# Designing a minibinder against a KaiB domain-containing protein

The target was a KaiB domain-containing protein from Thiosulfativibrio zosterae.

Target sequence: MLEMPGVIMYKFRLFYVANKSSESKIAAFKESLQANMIEPWDLELIDVMEKPEIAAENNIFATPTLIRNLPEPVKKLIIDLTKLNDIVLQLTK

Starting design: SLSIKELRDILEEMIKENPEKYQAEIIIAVWKLKEIVKDGKDKKKLIKILEKAIKIYDEIANKDDKSKRFLKVLEKFLKEVKKL

Co-folded model of the target and the binder:
């Protein structure tokens, strides 16, 4: 399906280290996005251990770090996945 | 931007301070060093840091799967740096 012109689309990348703890927190983060985002969104998960080249290309120096690539301007946030409400608010400002 | 020496010093300090805390950051720093070292002297220094790190993490890896995975990534990077 083609994207409609004029619709704000949020595109996120989350840089993290995959383990059982982070996977459950990421699942909760996805649920929070689904519950709180009005606009369409997409979340790309990037495991730094598996794809360090992408993390380095994006100048990532800590995990977890979230990049909002769309809408512009690009935002980069070092985040705490235990504080989900704060994250969604920061992403939509 | 950080020089090769500055990044190398930060990498060594992260390994020394708490090997388990900075594993993601260590991987990013090593990958960045691998991308930017061109000089054989700097390459040899990176190889020495990686060999030292692998020894430290081999001793830790018995204890958890995260450290085993991290060790495998470091071993992969060492092989790649040796081919530069």
């Amino acid at each position: 399906m083609l994207e409609m012109p004029g619709v704000i689309m949020y595109k996120f990348r989350l840089f993290y280290v995959a383990n059982k703890s982070s996977e459950s927190k990421i699942a909760a983060f996805k649920e929070s996005l689904q519950a709180n985002m009005i606009e369409p969104w997409d979340l790309e998960l990037i495991d730094v251990m598996e794809k360090p080249e992408i993390a380095a290309e994006n100048n990532i120096f800590a995990t977890p770090t979230l990049i909002r690539n769309l809408p512009e301007p690009v935002k980069k946030l070092i985040i705490d996945l235990t504080k989900l409400n704060d994250i969604v608010l920061q992403l939509t400002k | 931007s950080l020089s090769i020496k500055e990044l190398r010093d930060i990498l060594e300090e992260m390994i020394k301070e708490n090997p388990e805390k900075y594993q993601a950051e260590i991987i990013i720093a090593v990958w960045k060093l691998k991308e930017i070292v061109k000089d054989g002297k700097d390459k040899k220094k990176l190889i020495k840091i990686l060999e030292k790190a692998i020894k430290i993490y081999d001793e830790i890896a018995n204890k958890d799967d995260k450290s085993k995975r991290f060790l495998k990534v470091l071993e992969k990077f060492l092989k790649e740096v040796k081919k530069l």

Every structure and outcome below was computed, and none was measured in an assay.

## Helices 2 and 4 against the target

Trial 1 made the swap R69T in binder helix 4. The arginine had formed a salt bridge with target D47, hydrogen-bonded to the backbone of A18 and rested against M49. When threonine was introduced, predicted binding declined, and the starting design remained the parent. The variant could not be placed confidently on the target. Short and uncharged, threonine probably could not replace arginine's reach or its attraction to the acid.

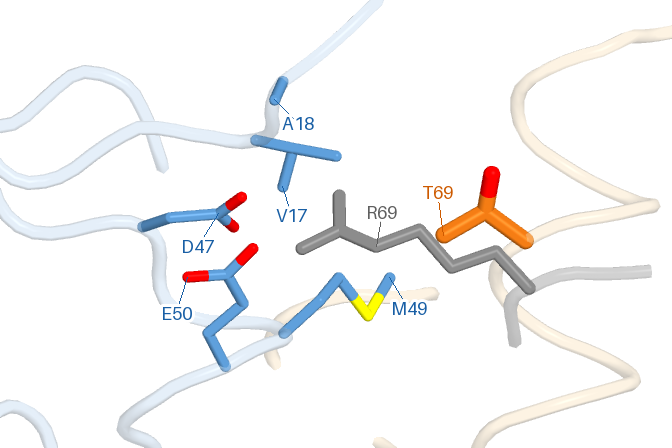
R69T beside target A18, D47 and M49, with the old side chain gray, the new one orange and target residues blue. These views use one predicted model apiece and draw its polar contacts as dashes; a bond that most other predictions lack is treated as absent in the text.

Trial 2 changed the binder by K32I+K66A. In helix 2, K32 had hydrogen-bonded to target N59; in helix 4, K66 had only grazed N19. What followed was stronger predicted binding, and the variant became the parent. I32 lay against target A56, while A66 brushed A18, N19 and M49. Binder A24 gained target V48, although I28 lost target I60 and F77 lost P52. Nonpolar packing may have been worth more than an exposed hydrogen bond, but neither swap was tested alone.

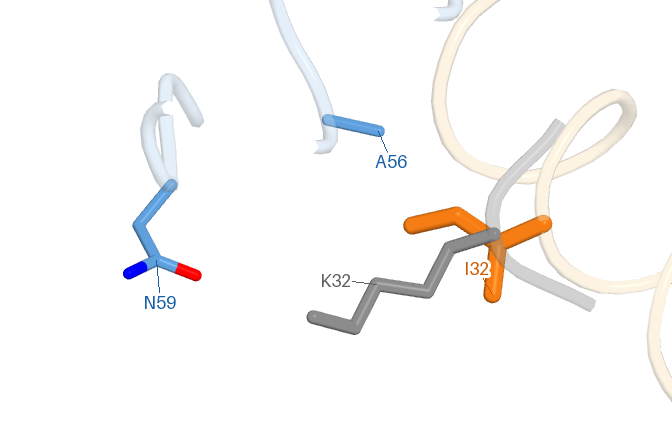
K32I with target A56 and N59.

Trial 3 combined L2K+W31Y+K63L. W31, in helix 2, had covered target P52, E53 and A56, while binder loop residues L2 and K63 had no lasting target contact. For this variant, predicted affinity fell, and the parent was kept. Y31 touched the same three residues and the loop positions still touched none, so the contacts did not explain the decline.

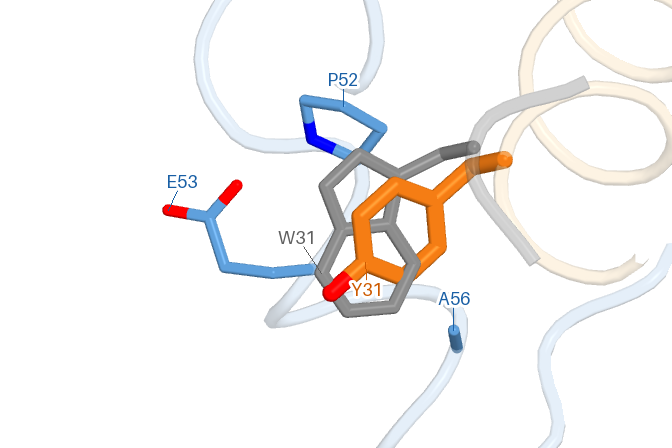
W31Y with target P52, E53 and A56.

Trial 4 made the same aromatic swap in W31Y+I60M+S67G. Binder I60, in a loop, and S67, in helix 4, had both been clear of the target. Here the swaps raised predicted binding, and all three were carried forward. Y31 again covered target P52, E53 and A56, and M60 and G67 stayed clear. Tyrosine evidently could fill tryptophan's place, but the source of the gain was unresolved.

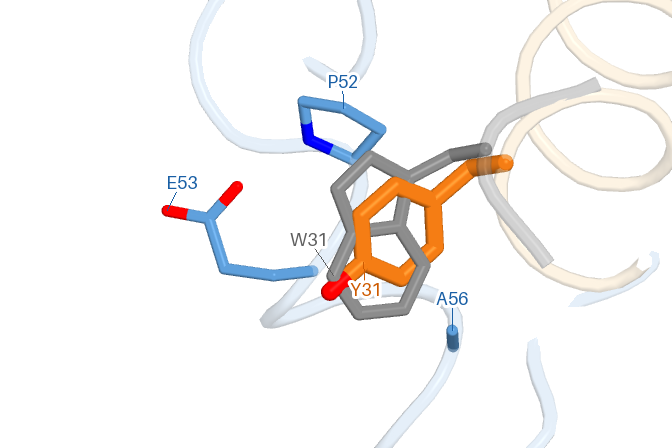
W31Y beside target P52, E53 and A56.

## The start of helix 2

Trial 5 made Q23A, shortening a binder side chain that had leaned on target M49. With alanine in the parent, predicted binding weakened, and the swap was dropped. A23 scarcely reached the methionine. The longer side chain may have helped fill the rim of the interface or support the local structure.

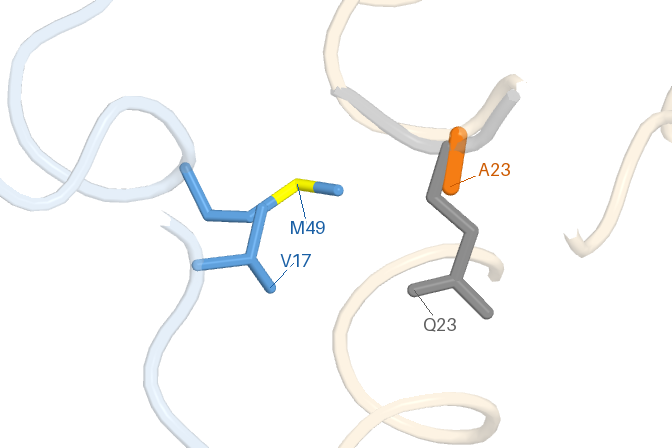
Q23A with target V17 and M49.

Trial 6 changed the neighboring position by A24G. The alanine had sat against target V48 and T63. A large enhancement in predicted binding followed, and this variant became the parent. G24 lightly touched target V17, V48, M49 and T63, and binder E25 added a hydrogen bond to T63 alongside its existing one to that residue's backbone. Glycine usually costs helix stability, but removing the methyl group probably let the helix settle closer and improved the reach of E25.

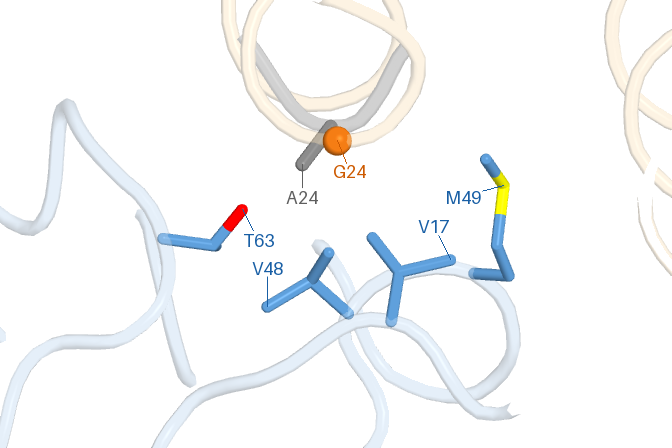
A24G with target V17, V48, M49 and T63.

## The outer helices and position 73

Trial 7 combined E13K+E51K+Y57F in binder helices 1 and 3, at positions with no stable target contact. For this variant, predicted affinity held steady, and the parent stayed. The new residues also lay outside the interface, which probably explained why two charge reversals mattered so little.

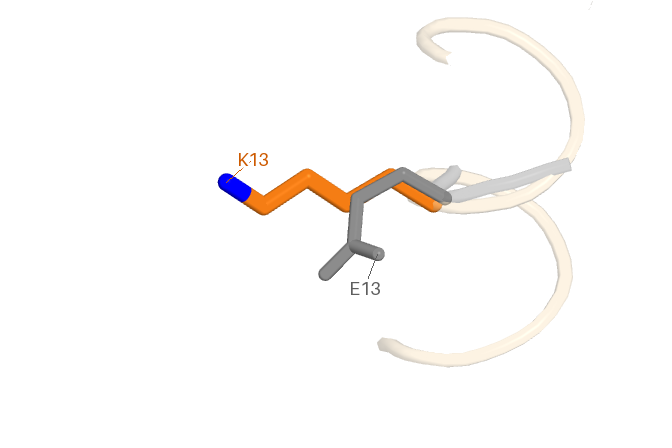
E13K, with no target residue near enough to draw.

Trial 8 made L2K+K63L+V73I. Of the old residues, only V73 in helix 4 had reached the target, just grazing M49. Here the swaps sharply lowered predicted binding and were discarded. No reliable bound structure emerged to show why. L2K+K63L had also appeared in trial 3, casting suspicion on that pair without clearing V73I.

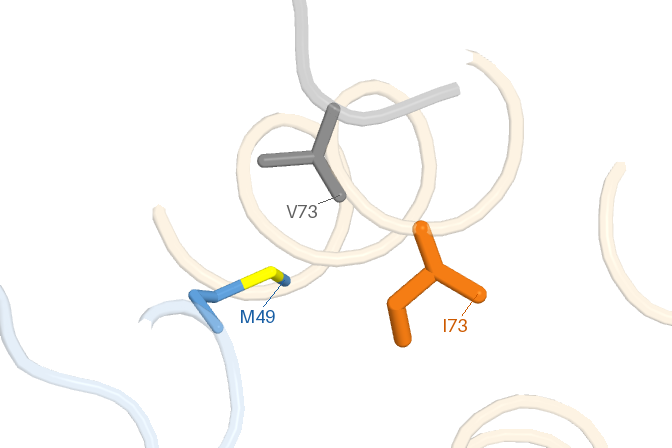
V73I near target M49, with the variant laid onto the earlier design's pose.

Trial 9 tested V73L alone at that same glancing contact. When leucine entered the parent, predicted binding was about the same, so valine was retained. L73 packed more fully against target M49, but binder A66 lost its contact with N19. The two changes may have offset each other.

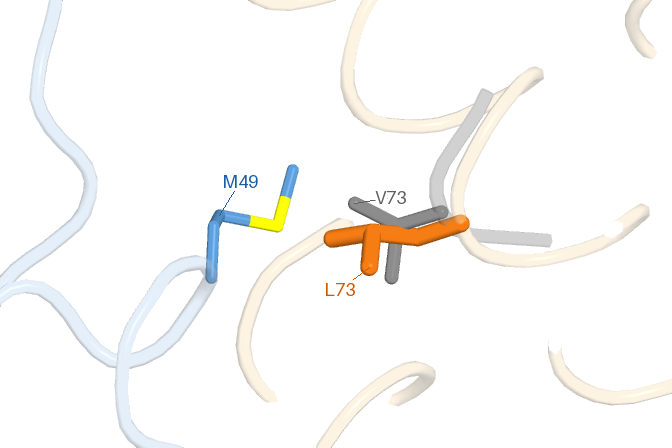
V73L with target M49.

Trial 10 changed the binder by L2K+I10S+V73I. Like L2, I10 in helix 1 had made no persistent target contact, while V73 had skimmed M49. No net effect on predicted binding followed, and the parent was unchanged. I73 pressed against M49, and binder Q23 lost its contact there. L2K and V73I were thus tolerated in this combination, which pointed toward K63L as the likely problem in trial 8.

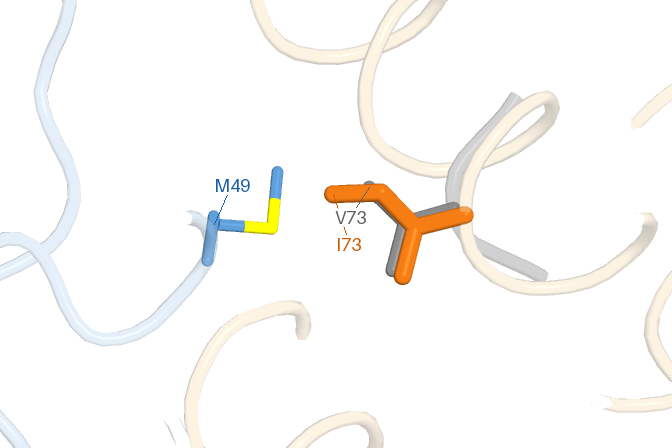
V73I with target M49.

Trial 11 combined L2K+I10S+K63L, all at binder positions off the interface. For this variant, predicted affinity declined, and it was set aside. None of the new residues engaged the target. K63L was common to trials 3, 8 and 11, so leucine may have unsettled the loop before helix 4, although that swap was never isolated.

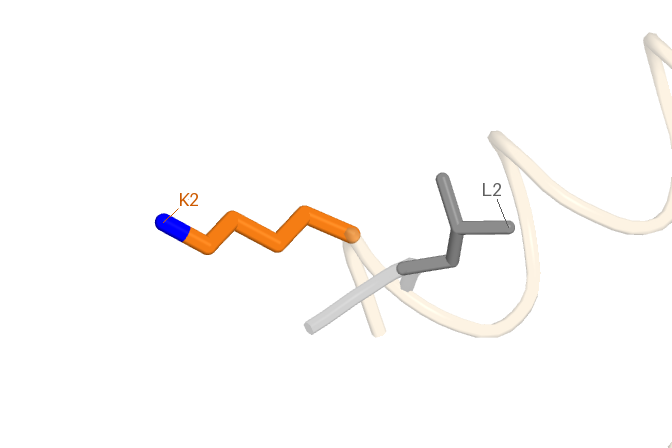
L2K, with the old binder laid onto the new pose and no target residue near enough to draw.

## The polar contacts and the center of helix 2

Trial 12 made G24P+I49V+R69E. Binder G24 had nestled by target V48 and T63, and binder I49 in helix 3 had been away from the target. R69 by now bridged both D47 and E50, besides contacting A18 and M49. Here the swaps lowered predicted binding greatly, and the parent stood. The complex could not be modelled with confidence. Glutamate would be expected to repel the two acids, and proline could crowd or distort helix 2, but their effects could not be separated.

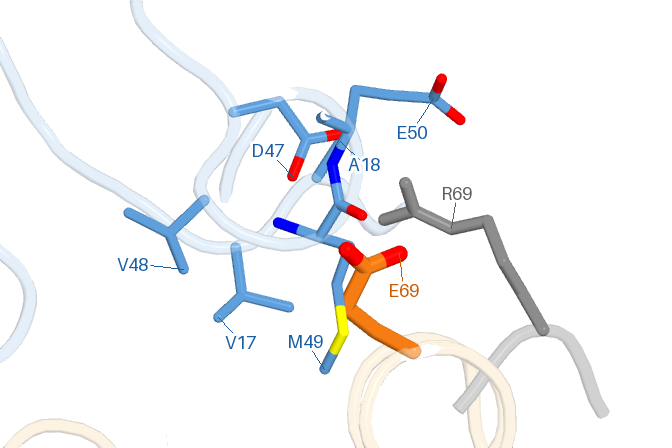
R69E near target A18, D47, M49 and E50, with the variant laid onto the earlier design's pose.

Trial 13 combined E25A+I28L+R69K. E25 had touched target A62 and hydrogen-bonded to T63, I28 had fitted against V48, A55 and I60, and R69 had held the acids and the A18 backbone. When these swaps entered the parent, predicted binding fell steeply, and none was kept. Again there was no dependable pose. Alanine lacked glutamate's hydrogen-bonding group, leucine branched differently, and lysine kept the charge without arginine's planar array of hydrogen-bond donors. Any of these could have contributed.

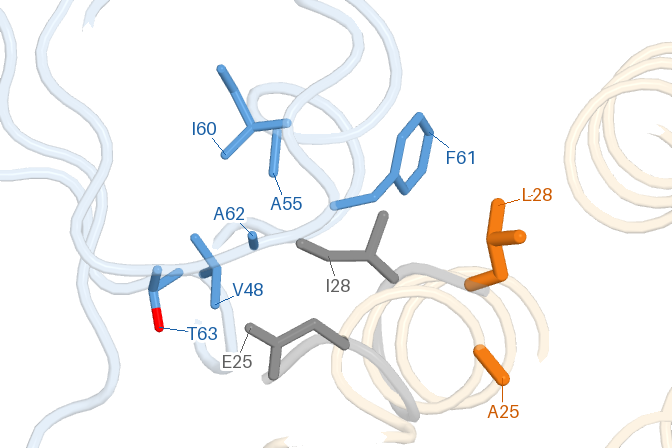
I28L and E25A with target V48, A55, I60, A62 and T63.

## The flanks of the interface

Trial 14 changed the binder by I10S+Q23L. I10 had been clear of the target, and Q23 had rested on M49. Predicted binding showed no net change, and the parent was retained. Neither new residue held a target contact, and binder A66 lost N19. The contact between Q23 and M49 therefore seemed dispensable in this parent, making it an incomplete explanation for the earlier Q23A result.

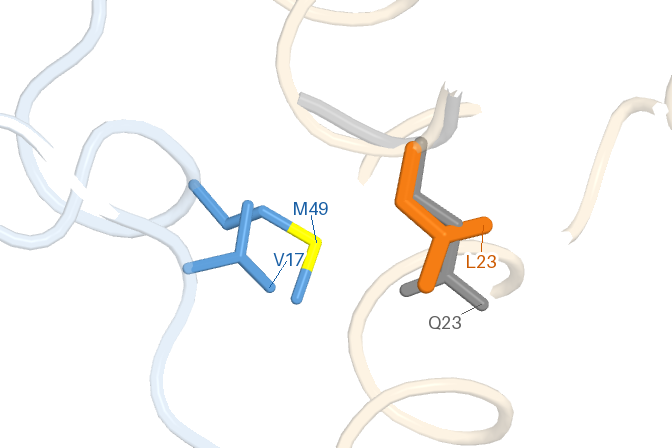
Q23L with target V17 and M49.

Trial 15 made R8F+I10S at helix 1 positions that had not engaged the target. For this variant, predicted affinity stayed level, and the swaps were not adopted. F8 and S10 remained off the interface. Binder L2 picked up target F61, apparently too peripheral a contact to matter.

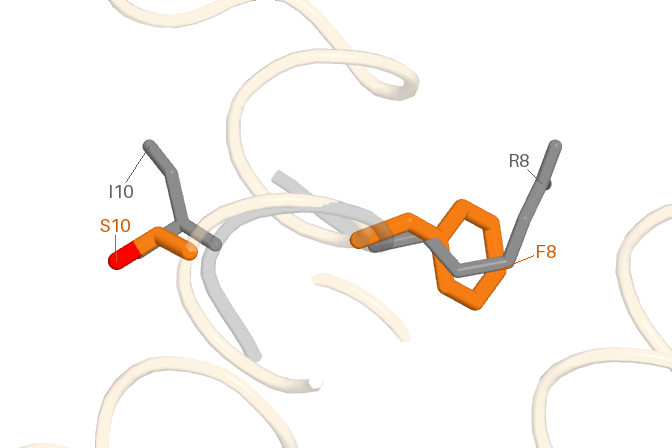
R8F and I10S, with no target residue near enough to draw.

Trial 16 made Y31I, replacing the ring that had spanned target P52, E53 and A56. Here the swap lowered predicted binding sharply, and tyrosine was kept. I31 reached only P52, while binder Q23, I32 and A66 lost M49, A56 and N19, respectively. A broad aromatic face, whether tyrosine's or tryptophan's, probably covered this target helix and seated the binder in a way isoleucine could not.

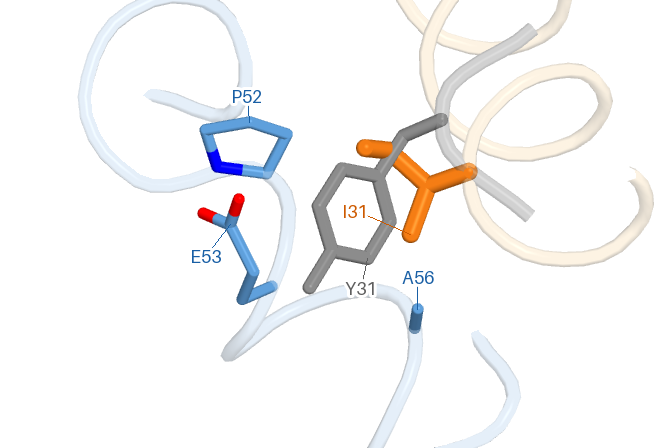
Y31I with target P52, E53 and A56.

## The whole interface

The best design came from trial 6 and carried A24G+W31Y+K32I+I60M+K66A+S67G. Its modelled interface was confident, and it was predicted to bind far better than the start.

Final design: SLSIKELRDILEEMIKENPEKYQGEIIIAVYILKEIVKDGKDKKKLIKILEKAIKIYDEMANKDDAGKRFLKVLEKFLKEVKKL

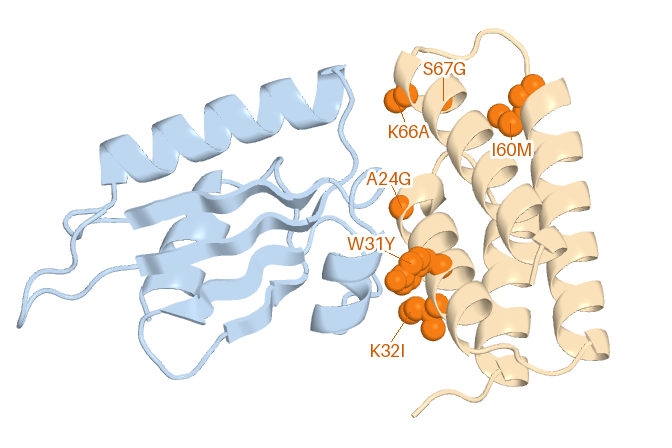
The final complex, with the target pale blue, the binder pale orange and side chains that differ from the start as orange spheres.

The predictions favored a binder that met this target with helices 2 and 4. The best-supported preferences were glycine at binder position 24, an aromatic ring at 31 over target P52, E53 and A56, and arginine at 69 facing D47, E50 and the A18 backbone. Binder E25 supplied hydrogen bonds to target T63. Nonpolar side chains completed the surface: I27 and F70 on target M49, I28 on V48, A55 and I60, and I32 on A56 and F61. Those roles rested mainly on modelled contacts rather than on single swaps.

The predictions disfavored isoleucine at binder position 31, threonine at 69 and alanine at 23. Combinations containing K63L, P24, E69 or K69 also fared poorly, with less certainty about the cause. Extra bulk at 73 and the tested swaps in helix 1 brought no predicted gain.